# Antibody Fv variants against Cmr5

The target is the CRISPR type III-B/RAMP module-associated protein Cmr5, from Pseudomonadota.

Target sequence: MNHRIRTQHYAQTAYPLVAAIKHSPIEAKYRTLALAYPTMIMQAGLAQAVGFLIAKGGEEHRKLLQHLATLLLGKDDTQKLHEDVLKADLRRYQYLTRQSLDATAWLKRYTQALLGSPNNTAGEHR

Starting Fv, numbered sequentially along each chain: VH: EVQLVQSGAEVKKPGSSVKVSCKASGGSSDGHIISWVRQAPGQGLEWMGGIAVFAGIANYAQKFQGRVTITADESTSTAYMELSSLRSEDTAVYYCARFSNGPTGRRIWGQGTLVTVSS VL: NFMLTQPHSVSESPGKTVTISCTRSSGSITSRYVYWYQQRPGSAPTTVIYRNSNRPSGVPDRFSGSIDSSSNSASLTISGLKTEDEADYYCQSFDSSGIYEVFGGGTKLTVL

Predicted complex (target, then binder):
């Protein structure tokens, strides 16, 4: 029950978050970031991946962090998300990591479906 | 290049409903938002709502909330806009449109469907 | 929640230049891309400018789009006017959520 409801919640909540990036100046940069971010969590760990967004500080980095906070906490409180990750014991950290992977997988899926490619500037889309 | 082909003109009585179709051909339909825009005679363009076909999620302008239903059938690459409780002021040309993905970013418009509401 | 305001009409002679403004009433014009459409009588709209300043293939380079953040406006500029440019022109953008669309009221361009 709770896992299925949470997965449906991520899908329903992620769509408007990603749709809101389309038609904005950060569309291409957010796309590049969101497509790579689940892998960054898997390879570097959640704390490093969150720290990366904070450290880079670009508009697309801040937006992705806000999206993750919205999906995990129900609001865009990125400071609380960062504190929760830093203060987590092992079990809590593993839970947050699994939830972050599920949430960012939905952000990635909608990014692939809705946002334009940053690399193809030579010709018209087919 | 993708083309949007709409169903033909309709004449309707007040109080009835109309359902206009918009079929995409010559391209992929996944990931696109299909928007519905109408234009009354001598008037400007008015957004009614749209649907993210991949996700099956529709959003509506507040003016049309409760009277418009936008749906899509991915298997036929067709979107539908249904407007209920028709009045004479709903007489308009109804357009579907979508934004292309990728570097062009252009908006592609259907040919329009005239809906005339008269007794 | 916001409006895009265009002049109702503009006119200018062939060969000259015209600029059509599109002013956003609240929120920043730079927060969302602006699109411009041309509509000839009896025809569907077609895109002449996308994402503020880009031309689709097939649109002459005498059409240009620009953004002026200080006046919170977008502009469509058409140089070297031809009689075939006579049409209605609409700007369009999105609300702060990126979901809801807003069209300008339209500008009738007369070339004479």

Every structure and outcome here comes from computational prediction, not measurement.

## Heavy Pro103Tyr and light Tyr33Asn

With heavy Pro103Tyr and light Tyr33Asn, the variant is predicted to bind worse than the starting Fv, which remains the template, the best design so far. In CDR-L1, light Tyr33 lies against target His23, Ser24 and Pro25, a surface that asparagine probably covers less well. Heavy Pro103 has no consistent contact but may stiffen CDR-H3. The variant cannot be placed reliably on the target, so both explanations are tentative.

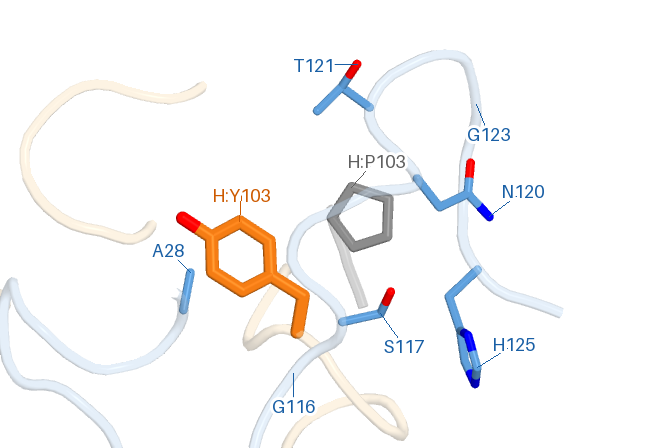
Heavy Pro103Tyr, laid onto the template's pose, with the old side chain gray, the new one orange and target residues including Gly116, Ser117 and Asn120 blue. The close-ups each come from a single predicted structure, whose polar contacts are dashed; some don't hold up in repeat predictions, and the text doesn't count them.

## Heavy His32Val and light Ser97Leu

Heavy His32Val with light Ser97Leu greatly reduces predicted binding. Both original residues are peripheral: heavy His32 grazes target Ala113, and light Ser97 grazes target Ala20. Leucine may be too bulky in place of the serine, but the modelled complex is too uncertain to show this.

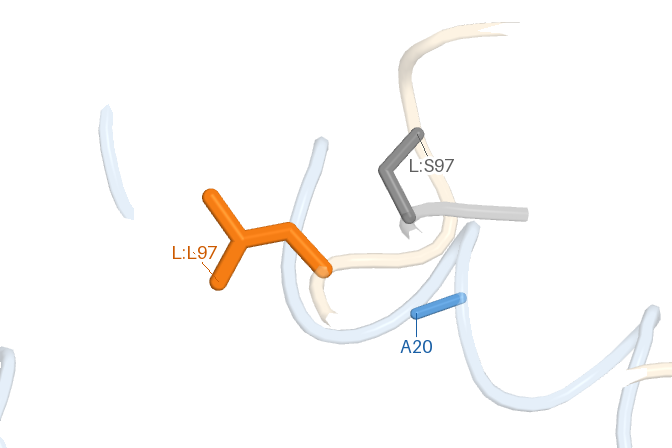
Light Ser97Leu beside target Ala20.

## Heavy Asn101Gln and heavy Arg106Phe

The CDR-H3 pair, heavy Asn101Gln and Arg106Phe, leaves predicted binding essentially unchanged. The arginine's salt bridge to target Glu124 disappears, and both new side chains only skim the target. However, the Fv shifts so that heavy Pro103 meets target Leu114, Leu115 and Gly116, which may offset the loss. The template stays.

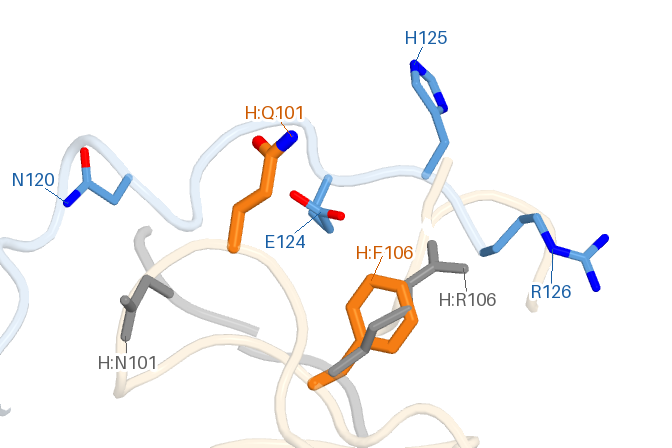
Heavy Asn101Gln and Arg106Phe near target Asn120, Glu124, His125 and Arg126, with the template laid onto the new pose.

## Heavy Gly31Leu and light Ser97Gly

The variant carrying heavy Gly31Leu and light Ser97Gly is expected to be a weaker binder. Heavy Gly31 sits just within reach of target Ala113 and Leu114, where a leucine could crowd CDR-H1, while glycine at light 97 could loosen CDR-L3. No dependable pose is available to distinguish these possibilities.

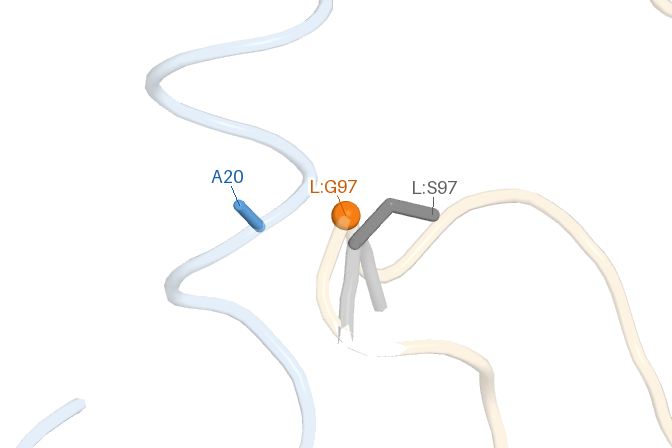
Light Ser97Gly beside target Ala20.

## Heavy Thr104Gln and light Ser97Asn

Predicted binding is about the same after heavy Thr104Gln and light Ser97Asn, and neither is kept. The glutamine gives up the threonine's contact with target Glu124, the asparagine brushes target Ala19 and Ala20, and light Arg32 gains contact with target Ser24. Once again, a contact with target Glu124 looks dispensable.

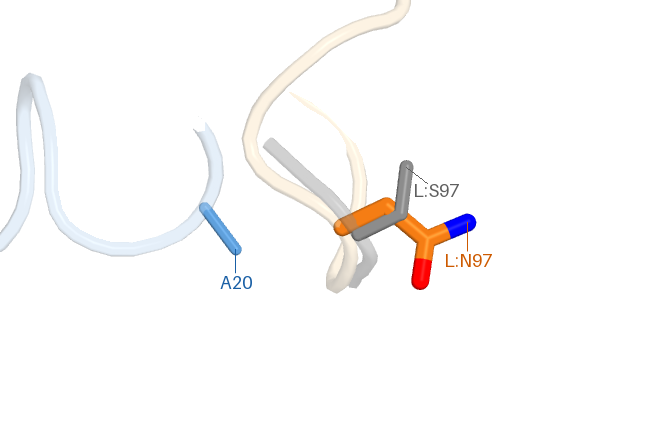
Light Ser97Asn beside target Ala20.

## Heavy Ile57Val and light Ser57Phe

Combining heavy Ile57Val with light Ser57Phe makes no real difference to predicted binding, so the template stands. Valine, one carbon shorter than isoleucine, still reaches target Tyr15 from CDR-H2. Light 57, in CDR-L2, stays out of contact with either side chain. The pose moves and light Tyr35 loses its packing against target His23, without evident net cost.

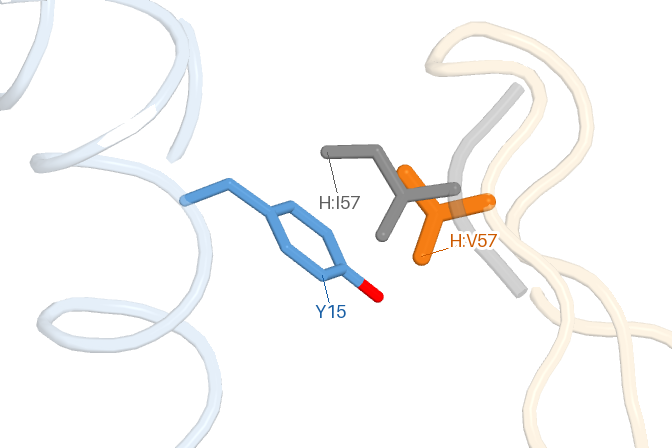
Heavy Ile57Val beside target Tyr15.

## Heavy His32Val and heavy Gly56Gln

Heavy His32Val and Gly56Gln give a variant predicted to bind more weakly. The histidine is only marginally in contact with target Ala113, the glycine has no regular partner, and the variant's placement is uncertain. The contacts do not explain the result, although replacing a glycine could strain CDR-H2.

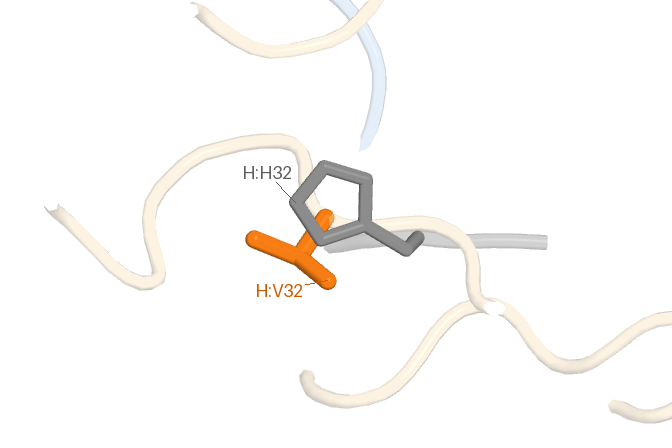
Heavy His32Val, with no target residue close enough to draw.

## Heavy Phe54Thr and light Arg32Lys

With heavy Phe54Thr and light Arg32Lys, the variant is predicted to bind far more tightly, and it becomes the template. Light Arg32 hydrogen-bonds to the backbone of target Ala20. Lysine keeps that bond, adds one to the backbone of target Lys22 and lies along target His23 and Ser24. Here a target helix ends in a loop, and a compact ammonium group plausibly suits the carbonyls exposed at such a turn.

Threonine at heavy 54 gives up the ring's packing against target Tyr110 and Ala113. The Fv repositions: heavy Ile33 moves from target Leu114 to Lys22, heavy Ala52 leaves target Tyr15, and light Tyr35 loses its packing against target His23. The gain could come from the lysine, from removing the ring, or from both.

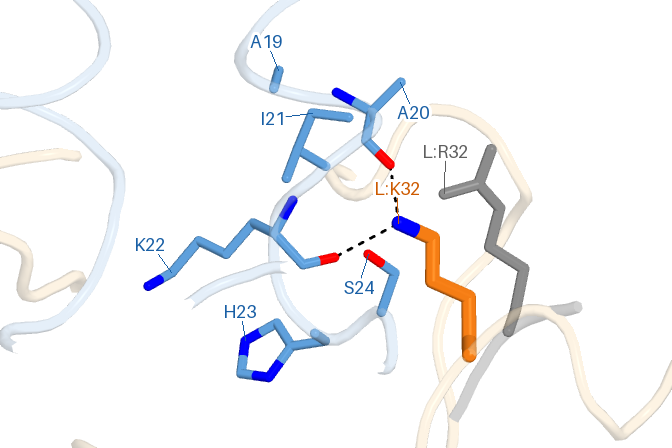
Light Arg32Lys beside target Ala19 through Ser24.

## Heavy Thr104Leu and light Tyr33Val

Introducing heavy Thr104Leu and light Tyr33Val reduces predicted binding. Valine keeps the main-chain hydrogen bond and packing with target His23 but no longer covers Ser24 and Pro25, and light Tyr35 loses its hydrogen bond to the same histidine.

Meanwhile, the leucine gains contact with target Glu27, Ala28, Ser117 and Pro118, and light Arg51 forms a salt bridge to target Glu27 and a hydrogen bond to the Ser24 backbone. The losses around the histidine appear to outweigh these additions.

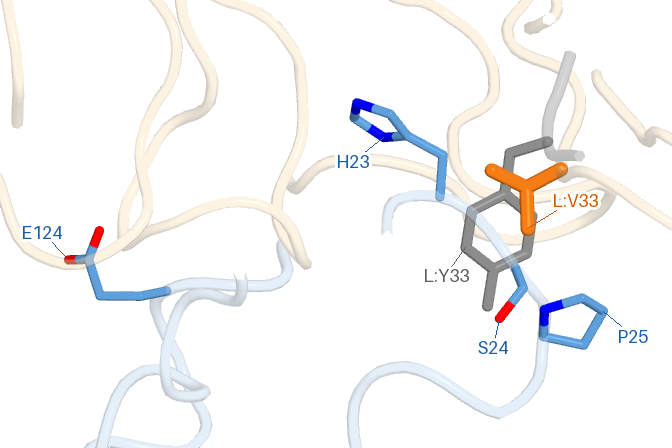
Light Tyr33Val with target His23, Ser24, Pro25 and Glu124.

## Heavy Ile33Arg and light Phe94Gly

Heavy Ile33Arg together with light Phe94Gly is expected to make a weaker binder. In the template, the isoleucine rests against target Lys22 and the phenylalanine against target His23. Both contacts vanish and the pose changes. Arginine may be repelled by the lysine, and glycine offers nothing in place of the ring.

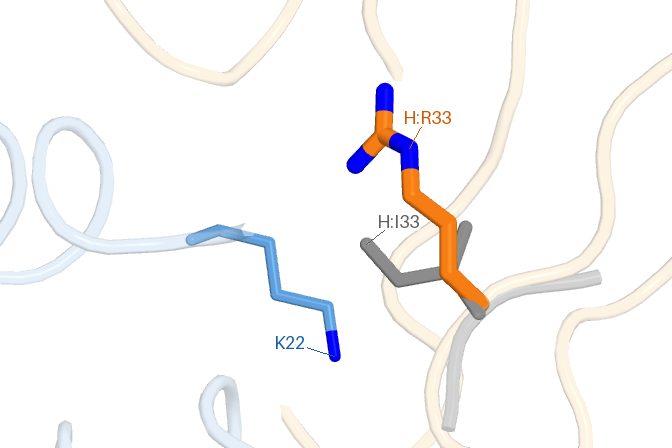
Heavy Ile33Arg beside target Lys22.

## Heavy Asp30Glu and heavy Ala55Leu

After heavy Asp30Glu and Ala55Leu, predicted binding is improved, and both mutations join the template. The alanine scarcely reaches target Ala113, whereas leucine fits against target Tyr15, Tyr110, Ala113 and Leu114. The longer glutamate also turns a glancing contact with target Gln112 into proper packing. Burying the hydrophobic helical patch under the leucine is an attractive explanation, though neither mutation is tested alone.

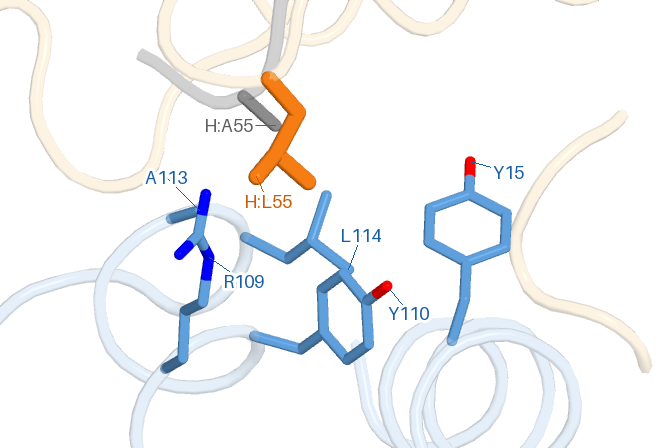
Heavy Ala55Leu with target Tyr15, Arg109, Tyr110, Ala113 and Leu114.

## Heavy Glu30Trp and heavy Pro103Ser

Heavy Glu30Trp and Pro103Ser leave predicted binding about level and are not carried forward. Tryptophan loses the contact with target Gln112, and as the Fv shifts, heavy Ile33 parts from target Lys22. The serine trades proline's contact with target Pro118 for packing against target Lys22 and His23, plus hydrogen bonds to His23, Glu27 and the Leu114 backbone. Heavy Thr104 also reaches target Glu27. The gains and losses seem to cancel.

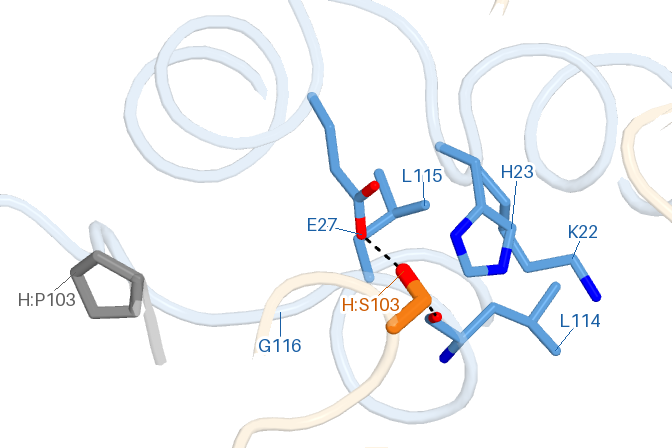
Heavy Pro103Ser near target Lys22, His23, Glu27 and Leu114, with the template laid onto the new pose.

## Heavy Phe99Tyr and light Phe94His

The variant with heavy Phe99Tyr and light Phe94His is predicted to bind about as well as the template, which is retained. Both phenylalanines press against target His23, as do their replacements. The new histidine adds a hydrogen bond to that residue without apparent net benefit, suggesting that ring packing is what these positions mainly supply.

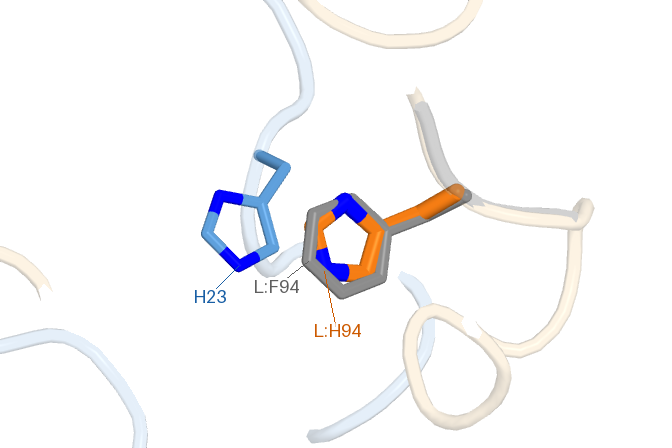
Light Phe94His beside target His23.

## Heavy Gly31Asn and light Lys32Leu

Heavy Gly31Asn with light Lys32Leu is expected to give a much weaker binder. In the current template, the backbone of heavy Gly31 hydrogen-bonds to target Lys22 and to the main chain of target Gln112 and Ala113. Asparagine manages only a bond to the target Gln112 backbone and packing against Ala113. The pose shifts, and heavy Glu30 loses its contact too.

Leucine at light 32 still touches target His23, but its side chain cannot donate hydrogen bonds to target Ala20 and Lys22. Disrupting both polar anchors probably accounts for the size of the drop.

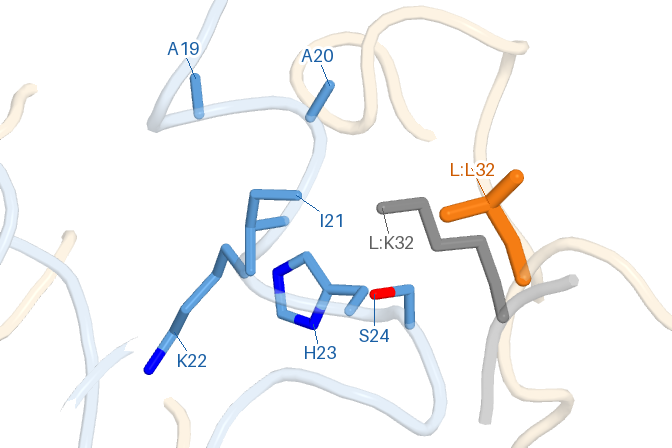
Light Lys32Leu beside target Ala19 through Ser24.

## Heavy Ile57Thr and light Lys32Arg

With heavy Ile57Thr and light Lys32Arg, predicted binding is reduced. Arginine keeps the packing against target His23 and Ser24 and the bond to Ala20, but loses the bond to the target Lys22 backbone. This fits a preference for lysine, given the earlier exchange in the opposite direction. Threonine may share the blame, since it offers target Tyr15 a smaller, more polar partner.

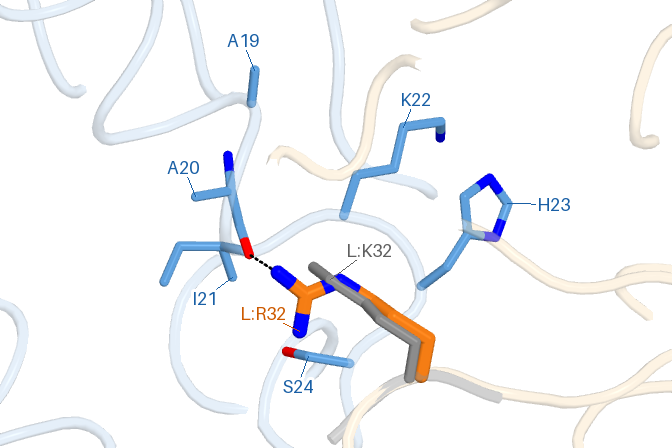
Light Lys32Arg beside target Ala19 through Ser24.

## Heavy His32Val and heavy Ser100Leu

Heavy His32Val and Ser100Leu yield a variant predicted to bind better, which becomes the template. The direct contacts do not explain why: valine, like histidine, just grazes target Ala113, and leucine loses the serine's faint contact with target Glu124. Neighboring heavy Asn101 now settles against target Gly116, so the effect may come through loop shape. Heavy His32Val also appears in two variants predicted to bind worse, so its partner mutation or the template probably matters.

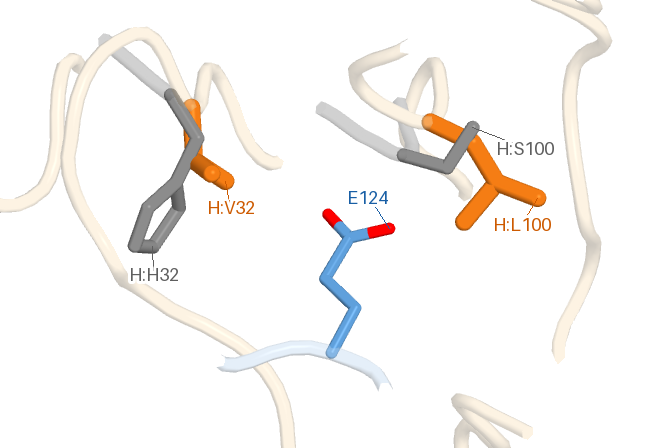
Heavy Ser100Leu and His32Val, shown with target Glu124.

## Heavy Gly31Phe and light Tyr35His

Pairing heavy Gly31Phe with light Tyr35His sharply reduces predicted binding. Phenylalanine leans on target Ala113 but loses the glycine's hydrogen bonds to target Lys22, Gln112 and Ala113. The shorter histidine fails to reproduce the tyrosine's hydrogen bond to target His23, and heavy Asn101 comes away from target Gly116. A side chain at heavy 31 plausibly keeps the backbones apart, though the light-chain mutation may also be costly.

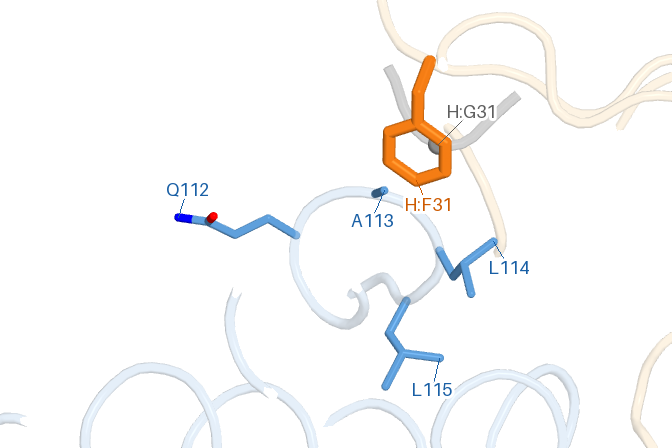
Heavy Gly31Phe near target Gln112 through Leu115, with the template laid onto the new pose.

## The final design

The best design carries heavy Asp30Glu, His32Val, Phe54Thr, Ala55Leu and Ser100Leu, with light Arg32Lys. It is predicted to bind far more tightly than the starting Fv, and its interface is modelled with confidence.

Final sequence: VH: EVQLVQSGAEVKKPGSSVKVSCKASGGSSEGVIISWVRQAPGQGLEWMGGIAVTLGIANYAQKFQGRVTITADESTSTAYMELSSLRSEDTAVYYCARFLNGPTGRRIWGQGTLVTVSS VL: NFMLTQPHSVSESPGKTVTISCTRSSGSITSKYVYWYQQRPGSAPTTVIYRNSNRPSGVPDRFSGSIDSSSNSASLTISGLKTEDEADYYCQSFDSSGIYEVFGGGTKLTVL

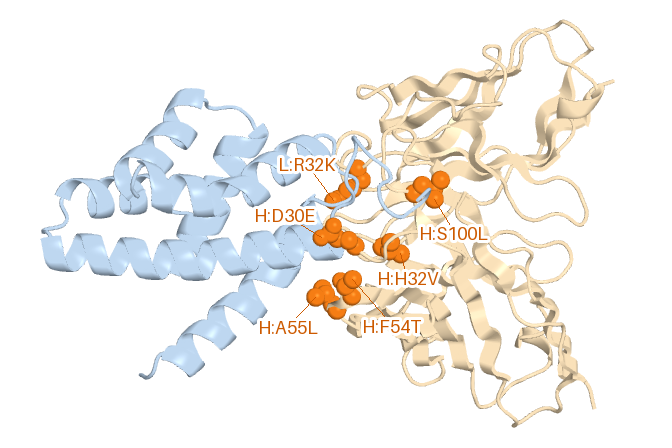
The final complex, with the target pale blue, the Fv pale orange and side chains that differ from the start as orange spheres.

## What Cmr5 wants from a binder

The predictions favor an aromatic enclosure for target His23, built from heavy Phe99 and light Tyr33, Tyr35 and Phe94. Other rings are tolerated at heavy 99 and light 94. Beside them, lysine is the favored residue at light 32, where it bonds to the backbone of target Ala20 and Lys22, while aliphatic heavy Ile33 rests against that target lysine.

On the target's helical patch of Tyr15, Tyr110, Ala113 and Leu114, the predictions favor aliphatic side chains: leucine at heavy 55 and isoleucine or valine at heavy 57, alongside a small threonine at heavy 54. Glycine at heavy 31 appears to allow main-chain pairing with target Gln112 and Ala113. Contacts with target Glu124 seem optional.

Because the mutations come in pairs, these preferences are inferences. The predictions argue against adding a side chain at heavy 31, removing or shortening the aromatic contacts around target His23, putting leucine at light 32, or placing arginine at heavy 33, opposite target Lys22.